Side-chain recognition between a nanobody and PaREP2b

A tyrosine on a helix of PaREP2b, a protein from Thermoproteaceae, presents a broad aromatic ring to the nanobody examined here. The same site holds an alanine, several leucines and a scattering of charged side chains. All the structures and binding effects described are computed predictions, and nothing has been measured.

Target sequence: MRPPVKAVWTSRRKTPDGYYVVVLGLYAKEALGVEAKPAGRFYIYKTKSWQEVLRLINKARELGLDVRT

Starting nanobody: QVQLQESGGGLVQPGGSLRLSCSASGSISNIFLMGWYRQALGKQRELVANITKSGLSKYIDSVKGRFTISRDNAKNMVYLQMNSLKPEDTAVYFCNANVKRGKRPGDTADYWGQGTQVTVSS

Predicted complex (target, then binder):
């Protein structure tokens, strides 16, 4: 499975240690200005704050990125 | 704390070309995305093209193949080469920079230039 370069993929589900995960394609990572860890051919950002996820989602939609929740 | 200054607008005939330039000054180290937007009379401002620090670009469909965005990181310049211009491209063109305000993702600010008029008319 390979997200598109414009992907901003997330869900309301947390990891067992309490993080929301945002999966980012290369263009999305750069266009949002996010420091994210590479994971194969995509990038992972983790946060305990849903408000940070919402800010990313809102900005991603303004930029025309491929948002999936 | 980012200042953007556009230049290169003007009047051209259909099929003509223009090259827009945008210089960035001030607190430019936090700029992660630059781009061009345009606003035609009576319309909302729309994205034309964006370019990331590493040179990845995105265009709206109506300009693909005709416009090229490029970036000179050493000079803090962004350019928009506009070829095969059509009357529909007539608008004020604005340079935009997205700047990080802190380390939190999505905590960003936009900066805008004053705009440069492009008029395509016979």
């Amino acid at each position: 499975m390979r997200p598109p370069v414009k992907a901003v993929w997330t869900s309301r589900r947390k990891t067992p240690d309490g993080y929301y995960v945002v999966v980012l394609g290369l263009y999305a990572k750069e266009a949002l200005g996010v420091e994210a860890k590479p994971a194969g051919r995509f990038y992972i950002y983790k946060t305990k704050s849903w408000q940070e996820v919402l800010r990313l989602i809102n900005k991603a939609r303004e930029l025309g990125l491929d948002v999936r929740t | 704390q980012v200042q953007l200054q556009e230049s290169g607008g003007g009047l051209v005939q259909p099929g003509g070309s223009l090259r827009l330039s945008c210089s960035a000054s001030g607190s430019i180290s936090n700029i992660f995305l630059m781009g061009w937007y345009r606003q035609a009379l009576g319309k909302q401002r729309e994205l034309v093209a964006n370019i990331t620090k590493s040179g990845l670009s995105k265009y709206i469909d109506s300009v693909k193949g005709r416009f090229t965005i490029s970036r000179d990181n050493a000079k803090n310049m962004v350019y928009l080469q506009m070829n095969s211009l059509k009357p529909e491209d007539t608008a004020v063109y604005f340079c935009n920079a997205n700047v990080k305000r802190g380390k939190r993702p999505g905590d960003t600010a936009d900066y805008w230039g004053q705009g440069t008029q492009v008029t395509v008319s016979s």

Both chains are numbered sequentially, without an antibody numbering scheme. In the starting binder, Thr52, Leu56 and Lys58 of CDR2 gather around that tyrosine, the target's Tyr27. Phe32 and Leu33 of CDR1 meet target Ala31, while CDR3 reaches from the target's Gly33 loop to the helix bearing Lys59. Each mutant carries one swap in the binder and is compared with the baseline, the best design up to that point.

Swapping leucine 33 to lysine in CDR1 is predicted to diminish binding sharply. The leucine rests against target Ala31 and Leu63, whereas the mutant cannot be placed reliably on the target. A likely cause is the cost of bringing a charged amine into a nonpolar patch.

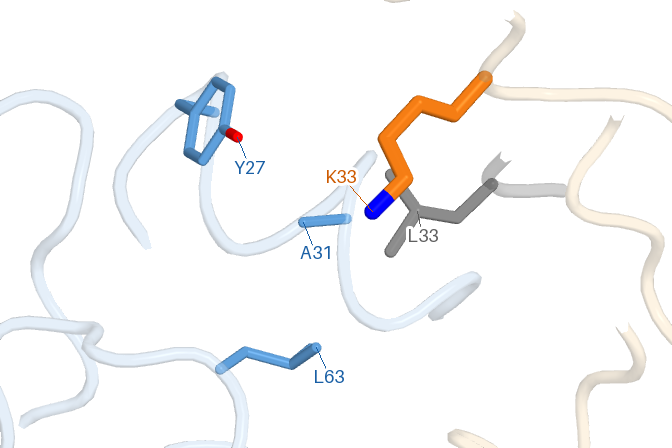
Leucine 33 to lysine near target Tyr27, Ala31 and Leu63, with the old side chain gray, the new one orange and target residues blue. Throughout, dashed lines are the polar contacts of just the one model drawn; the text follows the consensus of the predictions, so the two can differ.

Next door, phenylalanine 32 to methionine is predicted to diminish binding. The ring covers target Ala31, Leu32 and Gly33, of which methionine keeps only Gly33. Binder Asn98 also loses its hydrogen bond to target Lys59, and binder Lys100 its packing against Gly33, so the ring may help seat CDR3 as well.

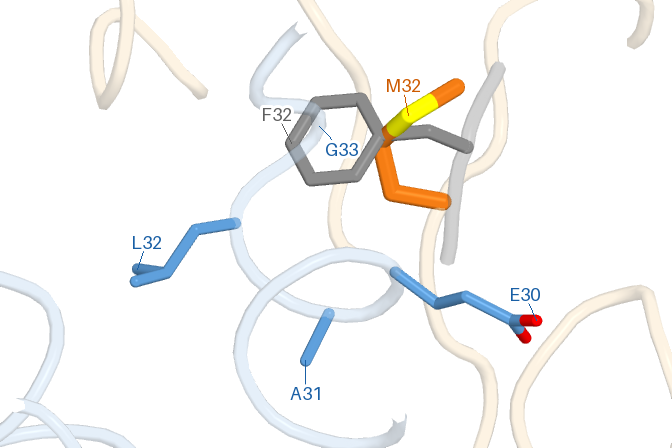
Phenylalanine 32 to methionine beside target Ala31, Leu32 and Gly33.

Changing asparagine 50 to isoleucine in CDR2 leaves predicted binding about the same. Asparagine only grazes target Tyr27 and Leu63, while isoleucine sits against both. Binder Arg104 gains a salt bridge to target Glu52, and binder Pro105 reaches target Val34. These added contacts bring no evident benefit, and the swap is not kept.

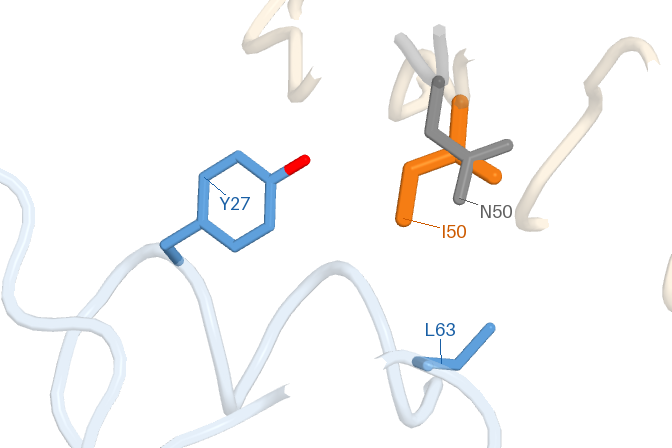
Asparagine 50 to isoleucine near target Tyr27 and Leu63.

Threonine 52 to tyrosine, also in CDR2, is predicted to diminish binding greatly. Threonine nestles among target Tyr27, Glu30 and Ala31 and hydrogen bonds to Glu30. With tyrosine there is no dependable bound arrangement, probably because the ring is too large for that space.

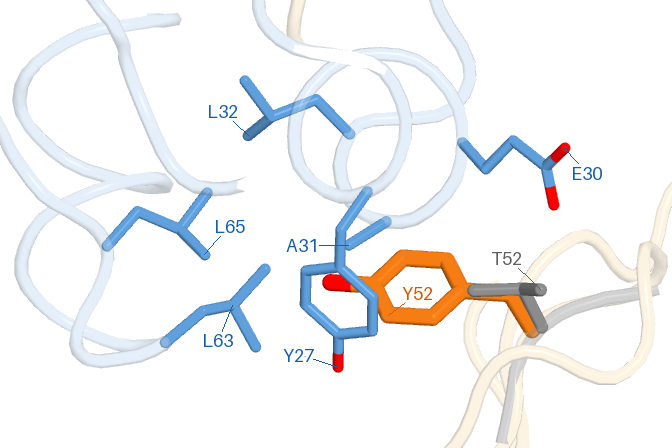
Threonine 52 to tyrosine, overlaid on the baseline pose near target Tyr27, Glu30 and Ala31.

In CDR1, the swap of phenylalanine 32 to arginine is predicted to diminish binding severely. Like methionine, arginine retains target Gly33 but gives up Ala31 and Leu32, and the same CDR3 contacts disappear. The larger penalty may reflect a charge placed where a nonpolar ring lies in the baseline.

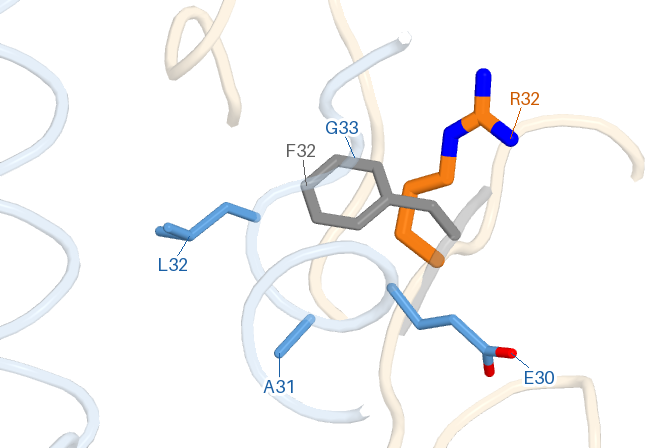
Phenylalanine 32 to arginine beside target Ala31, Leu32 and Gly33.

With phenylalanine 32 to tyrosine, predicted binding is essentially unchanged. Tyrosine covers target Ala31, Leu32 and Gly33 as phenylalanine does, suggesting that the shared ring matters and the hydroxyl adds little. The starting design remains the baseline.

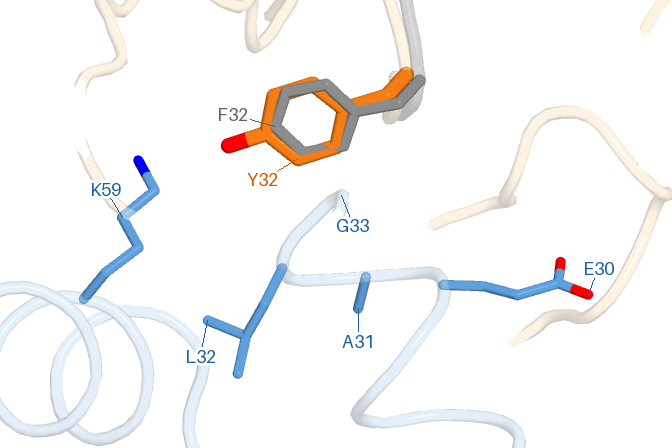
Phenylalanine 32 to tyrosine with target Ala31, Leu32, Gly33 and Lys59.

Swapping proline 105 to tryptophan in CDR3 is predicted to boost binding. Proline touches target Tyr45 and Leu56. Tryptophan leaves Tyr45 but spreads over the target's Val34, Arg55, Leu56 and Lys59, and hydrogen bonds to the backbone of its Leu32. An indole suits such a surface, offering a wide face to hydrocarbon, including the stems of arginine and lysine, and an NH to a backbone carbonyl. Binder Lys100 shifts its packing from target Gly33 to Glu35, and binder Arg104 is no longer close to the like charge of target Arg55, which may also help. This mutant becomes the baseline.

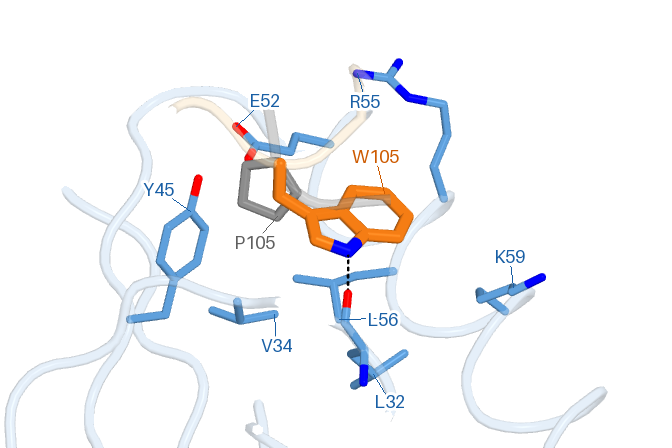
Proline 105 to tryptophan among target Leu32, Val34, Tyr45, Arg55, Leu56 and Lys59.

On this baseline, leucine 33 to methionine is predicted to diminish binding substantially. Methionine holds target Ala31 but loses Leu63. Nearby, binder Thr52 slips off Ala31, and binder Lys58 trades target Lys6 and Gly64 for a hydrogen bond to the Leu63 backbone. Since both lysine and methionine fare badly, the position appears to need leucine's branched shape as well as its nonpolar character.

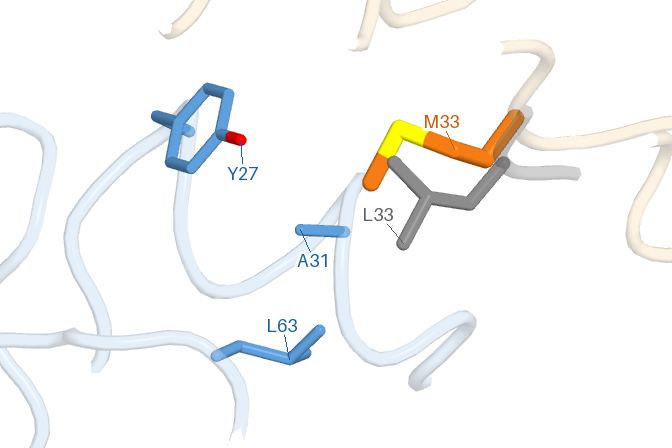
Leucine 33 to methionine near target Tyr27, Ala31 and Leu63.

Enlarging phenylalanine 32 to tryptophan is predicted to diminish binding. The indole still covers target Ala31, Leu32 and Gly33 and even adds a hydrogen bond to the Ala31 backbone, so the contacts do not explain the loss. A single six-membered ring may simply fit more comfortably.

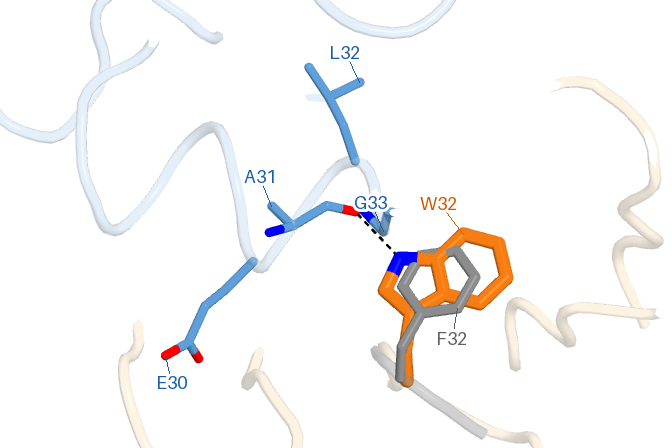
Phenylalanine 32 to tryptophan beside target Ala31, Leu32 and Gly33.

The CDR2 swap of serine 54 to leucine is predicted to diminish binding. Serine hydrogen bonds to target Glu30, while leucine can only lean against it, and binder Thr52 loses its own bond to that glutamate. Binder Asn50 gains a hydrogen bond to target Tyr27, but this apparently cannot repay the cost of depriving a carboxylate of its polar partners.

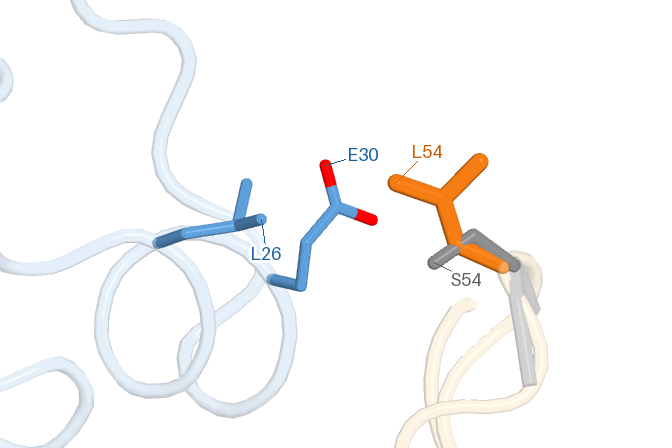
Serine 54 to leucine next to target Leu26 and Glu30.

Turning threonine 52 to glutamate is predicted to diminish binding drastically. Threonine's fit against target Tyr27, Glu30 and Ala31 gives way to a complex too uncertain to interpret. Plausibly the longer side chain is crowded, as proposed for tyrosine, and its negative charge also repels Glu30.

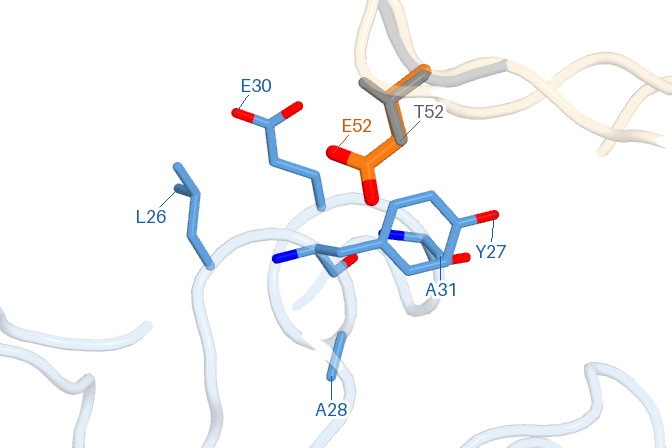
Threonine 52 to glutamate, overlaid on the baseline pose near target Tyr27, Glu30 and Ala31.

Serine 54 to tyrosine is predicted to diminish binding. The hydrogen bond to target Glu30 is again replaced by simple packing, although binder Asn50 bonds to target Tyr27 and binder Trp105 settles against target Leu32. Here binder Thr52 keeps its bond to Glu30, which suggests that serine's short, well-placed hydroxyl matters in itself.

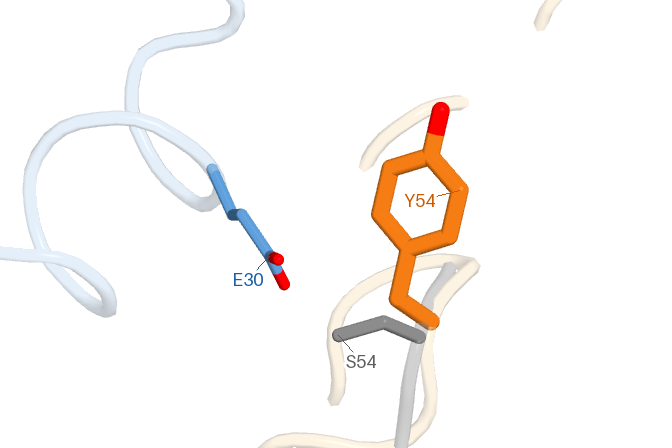
Serine 54 to tyrosine next to target Glu30.

Predicted binding holds steady when the swap is asparagine 50 to aspartate. A glancing approach to target Tyr27 becomes a hydrogen bond, and binder Lys58 exchanges its contact with target Gly64 for a bond to the Leu63 backbone. The new bonds may do little more than replace bonds to water, and the baseline keeps asparagine.

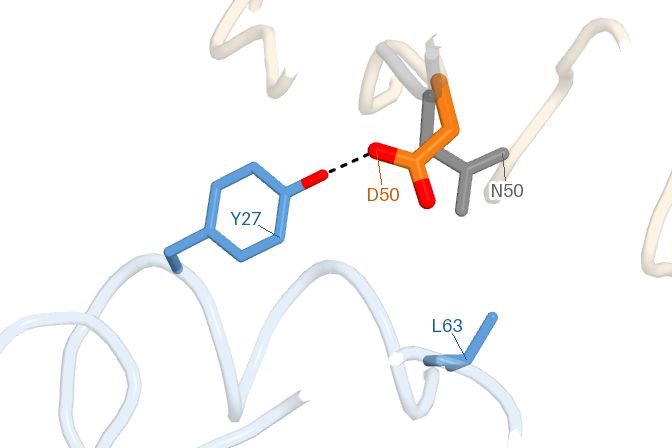
Asparagine 50 to aspartate near target Tyr27 and Leu63.

Trimming asparagine 98 to alanine in CDR3 has no appreciable effect on predicted binding. The hydrogen bond to target Lys59 disappears, and alanine makes no lasting contact of its own. That bond therefore seems dispensable, though the swap is not carried forward.

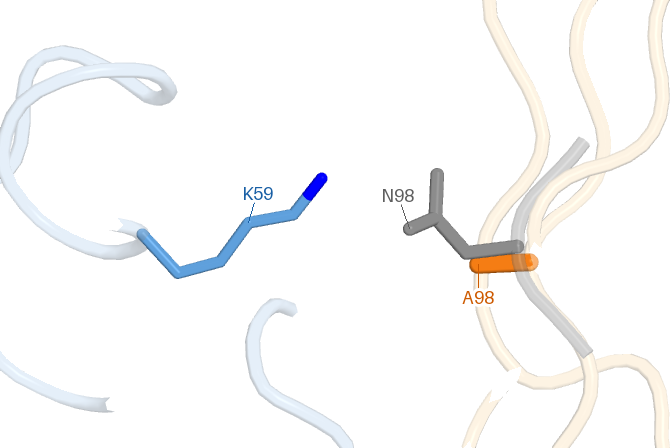
Asparagine 98 to alanine near target Lys59.

Lysine 100 to arginine, further along CDR3, is predicted to leave binding much as it is. Either residue hydrogen bonds to the backbone of target Gly33 and lies against Glu35. The salt bridge from binder Asp110 to target Lys59 is lost without evident net cost. Lysine stays in the baseline.

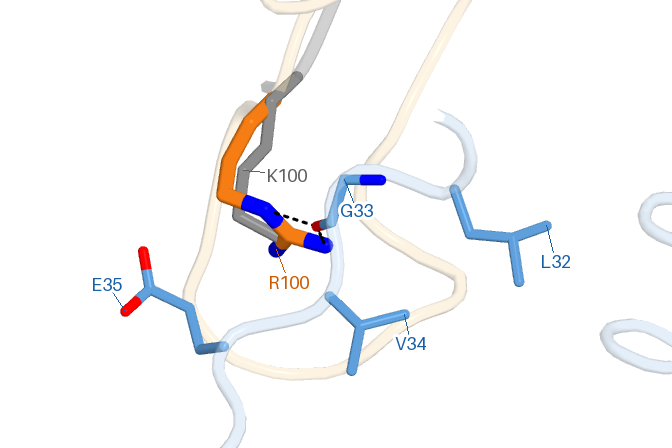
Lysine 100 to arginine along target Leu32, Gly33, Val34 and Glu35.

For asparagine 50 to threonine, the prediction is no real change in binding. Threonine hydrogen bonds to target Tyr27, which asparagine merely brushes, while binder Leu47 meets target Leu63 and binder Trp105 packs against target Leu32. Position 50 thus accepts nonpolar, acidic and hydroxyl side chains without rewarding any, and the baseline stands.

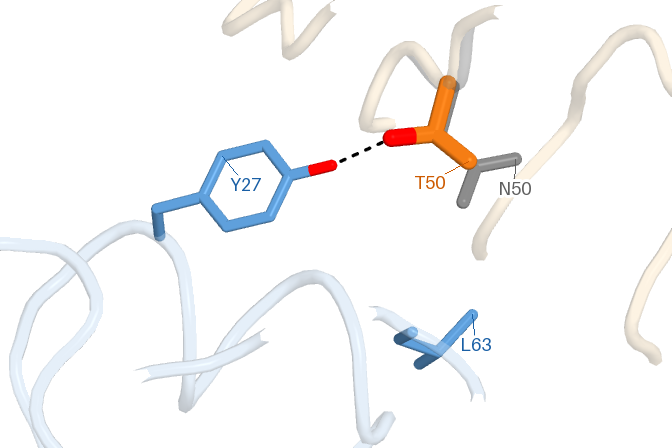
Asparagine 50 to threonine near target Tyr27 and Leu63.

In CDR3, glycine 106 to leucine is predicted to boost binding. Glycine has no persistent contact with the target, whereas leucine lies against target Glu52 and Arg55. Both have hydrocarbon segments below their charged tips, and covering these probably extends the patch made by binder Trp105 next door. Leu106 joins Trp105 in the baseline.

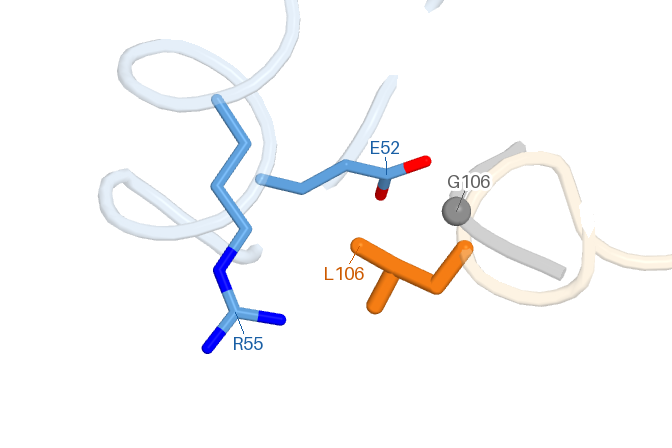
Glycine 106 to leucine beside target Glu52 and Arg55.

Changing lysine 58 to aspartate in CDR2 is predicted to boost binding. The lysine touches target Lys6, Tyr27 and Gly64. Aspartate gives up Gly64, stays against Lys6 and Tyr27, and forms a salt bridge with Lys6. The likely gain is that neighboring like charges become an attracting pair. The swap is carried into the baseline.

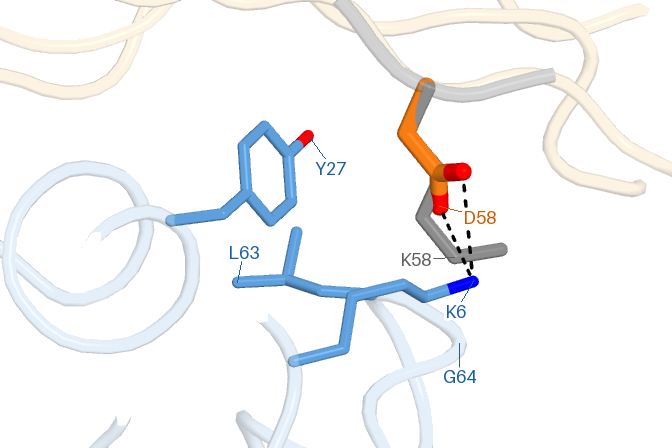
Lysine 58 to aspartate among target Lys6, Tyr27, Leu63 and Gly64.

Asparagine 98 to phenylalanine is predicted to diminish binding, and the baseline is unchanged. The ring presses on target Lys59 in place of the hydrogen bond, and binder Asp110 loses its salt bridge to that lysine. Each interaction is lost separately in other mutants without penalty, so the cause may be the ring's bulk or the loss of both polar partners at once.

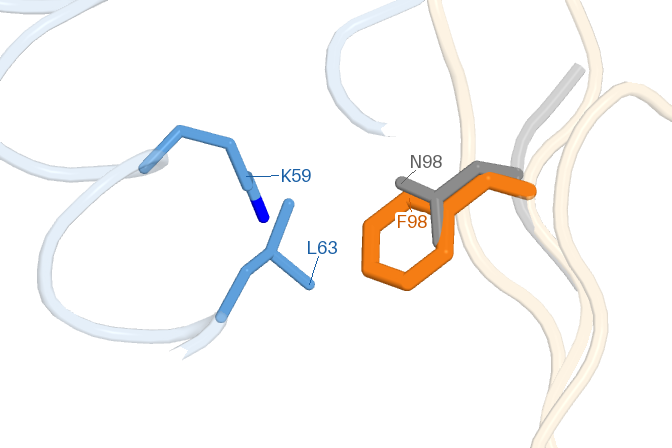
Asparagine 98 to phenylalanine near target Lys59 and Leu63.

The best design overall combines proline 105 to tryptophan, glycine 106 to leucine and lysine 58 to aspartate. It is predicted to bind far better than the starting nanobody, and its interface is modelled with confidence.

Final nanobody: QVQLQESGGGLVQPGGSLRLSCSASGSISNIFLMGWYRQALGKQRELVANITKSGLSDYIDSVKGRFTISRDNAKNMVYLQMNSLKPEDTAVYFCNANVKRGKRWLDTADYWGQGTQVTVSS

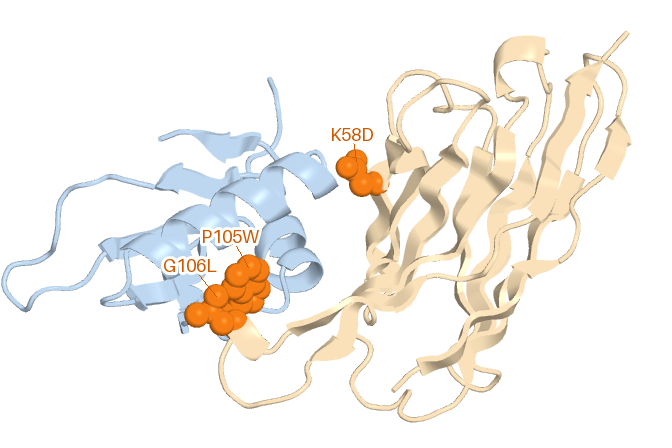
The whole final complex, with the target pale blue, the binder pale orange and the changed side chains Asp58, Trp105 and Leu106 as orange spheres.

Against PaREP2b, the predictions favor a closely fitted core around the target's Tyr27, Glu30 and Ala31. The binder does best with a six-membered aromatic ring at position 32, leucine at 33, and small hydroxyl side chains, threonine at 52 and serine at 54, to partner Glu30. The predicted gains lie on either side of this core: an acidic residue at 58 facing target Lys6, and tryptophan at 105 with leucine at 106 covering the target helix from Glu52 to Lys59.

Binder position 50 tolerates varied chemistry, 98 accepts alanine and 100 accepts either lysine or arginine, but none of these swaps improves predicted binding, even when contacts are added. The predictions argue against charged or flexible replacements at 32 and 33, a larger ring at 32, bulk or negative charge at 52, and large side chains at 54 and 98, where they displace the polar partners of the target's charged groups.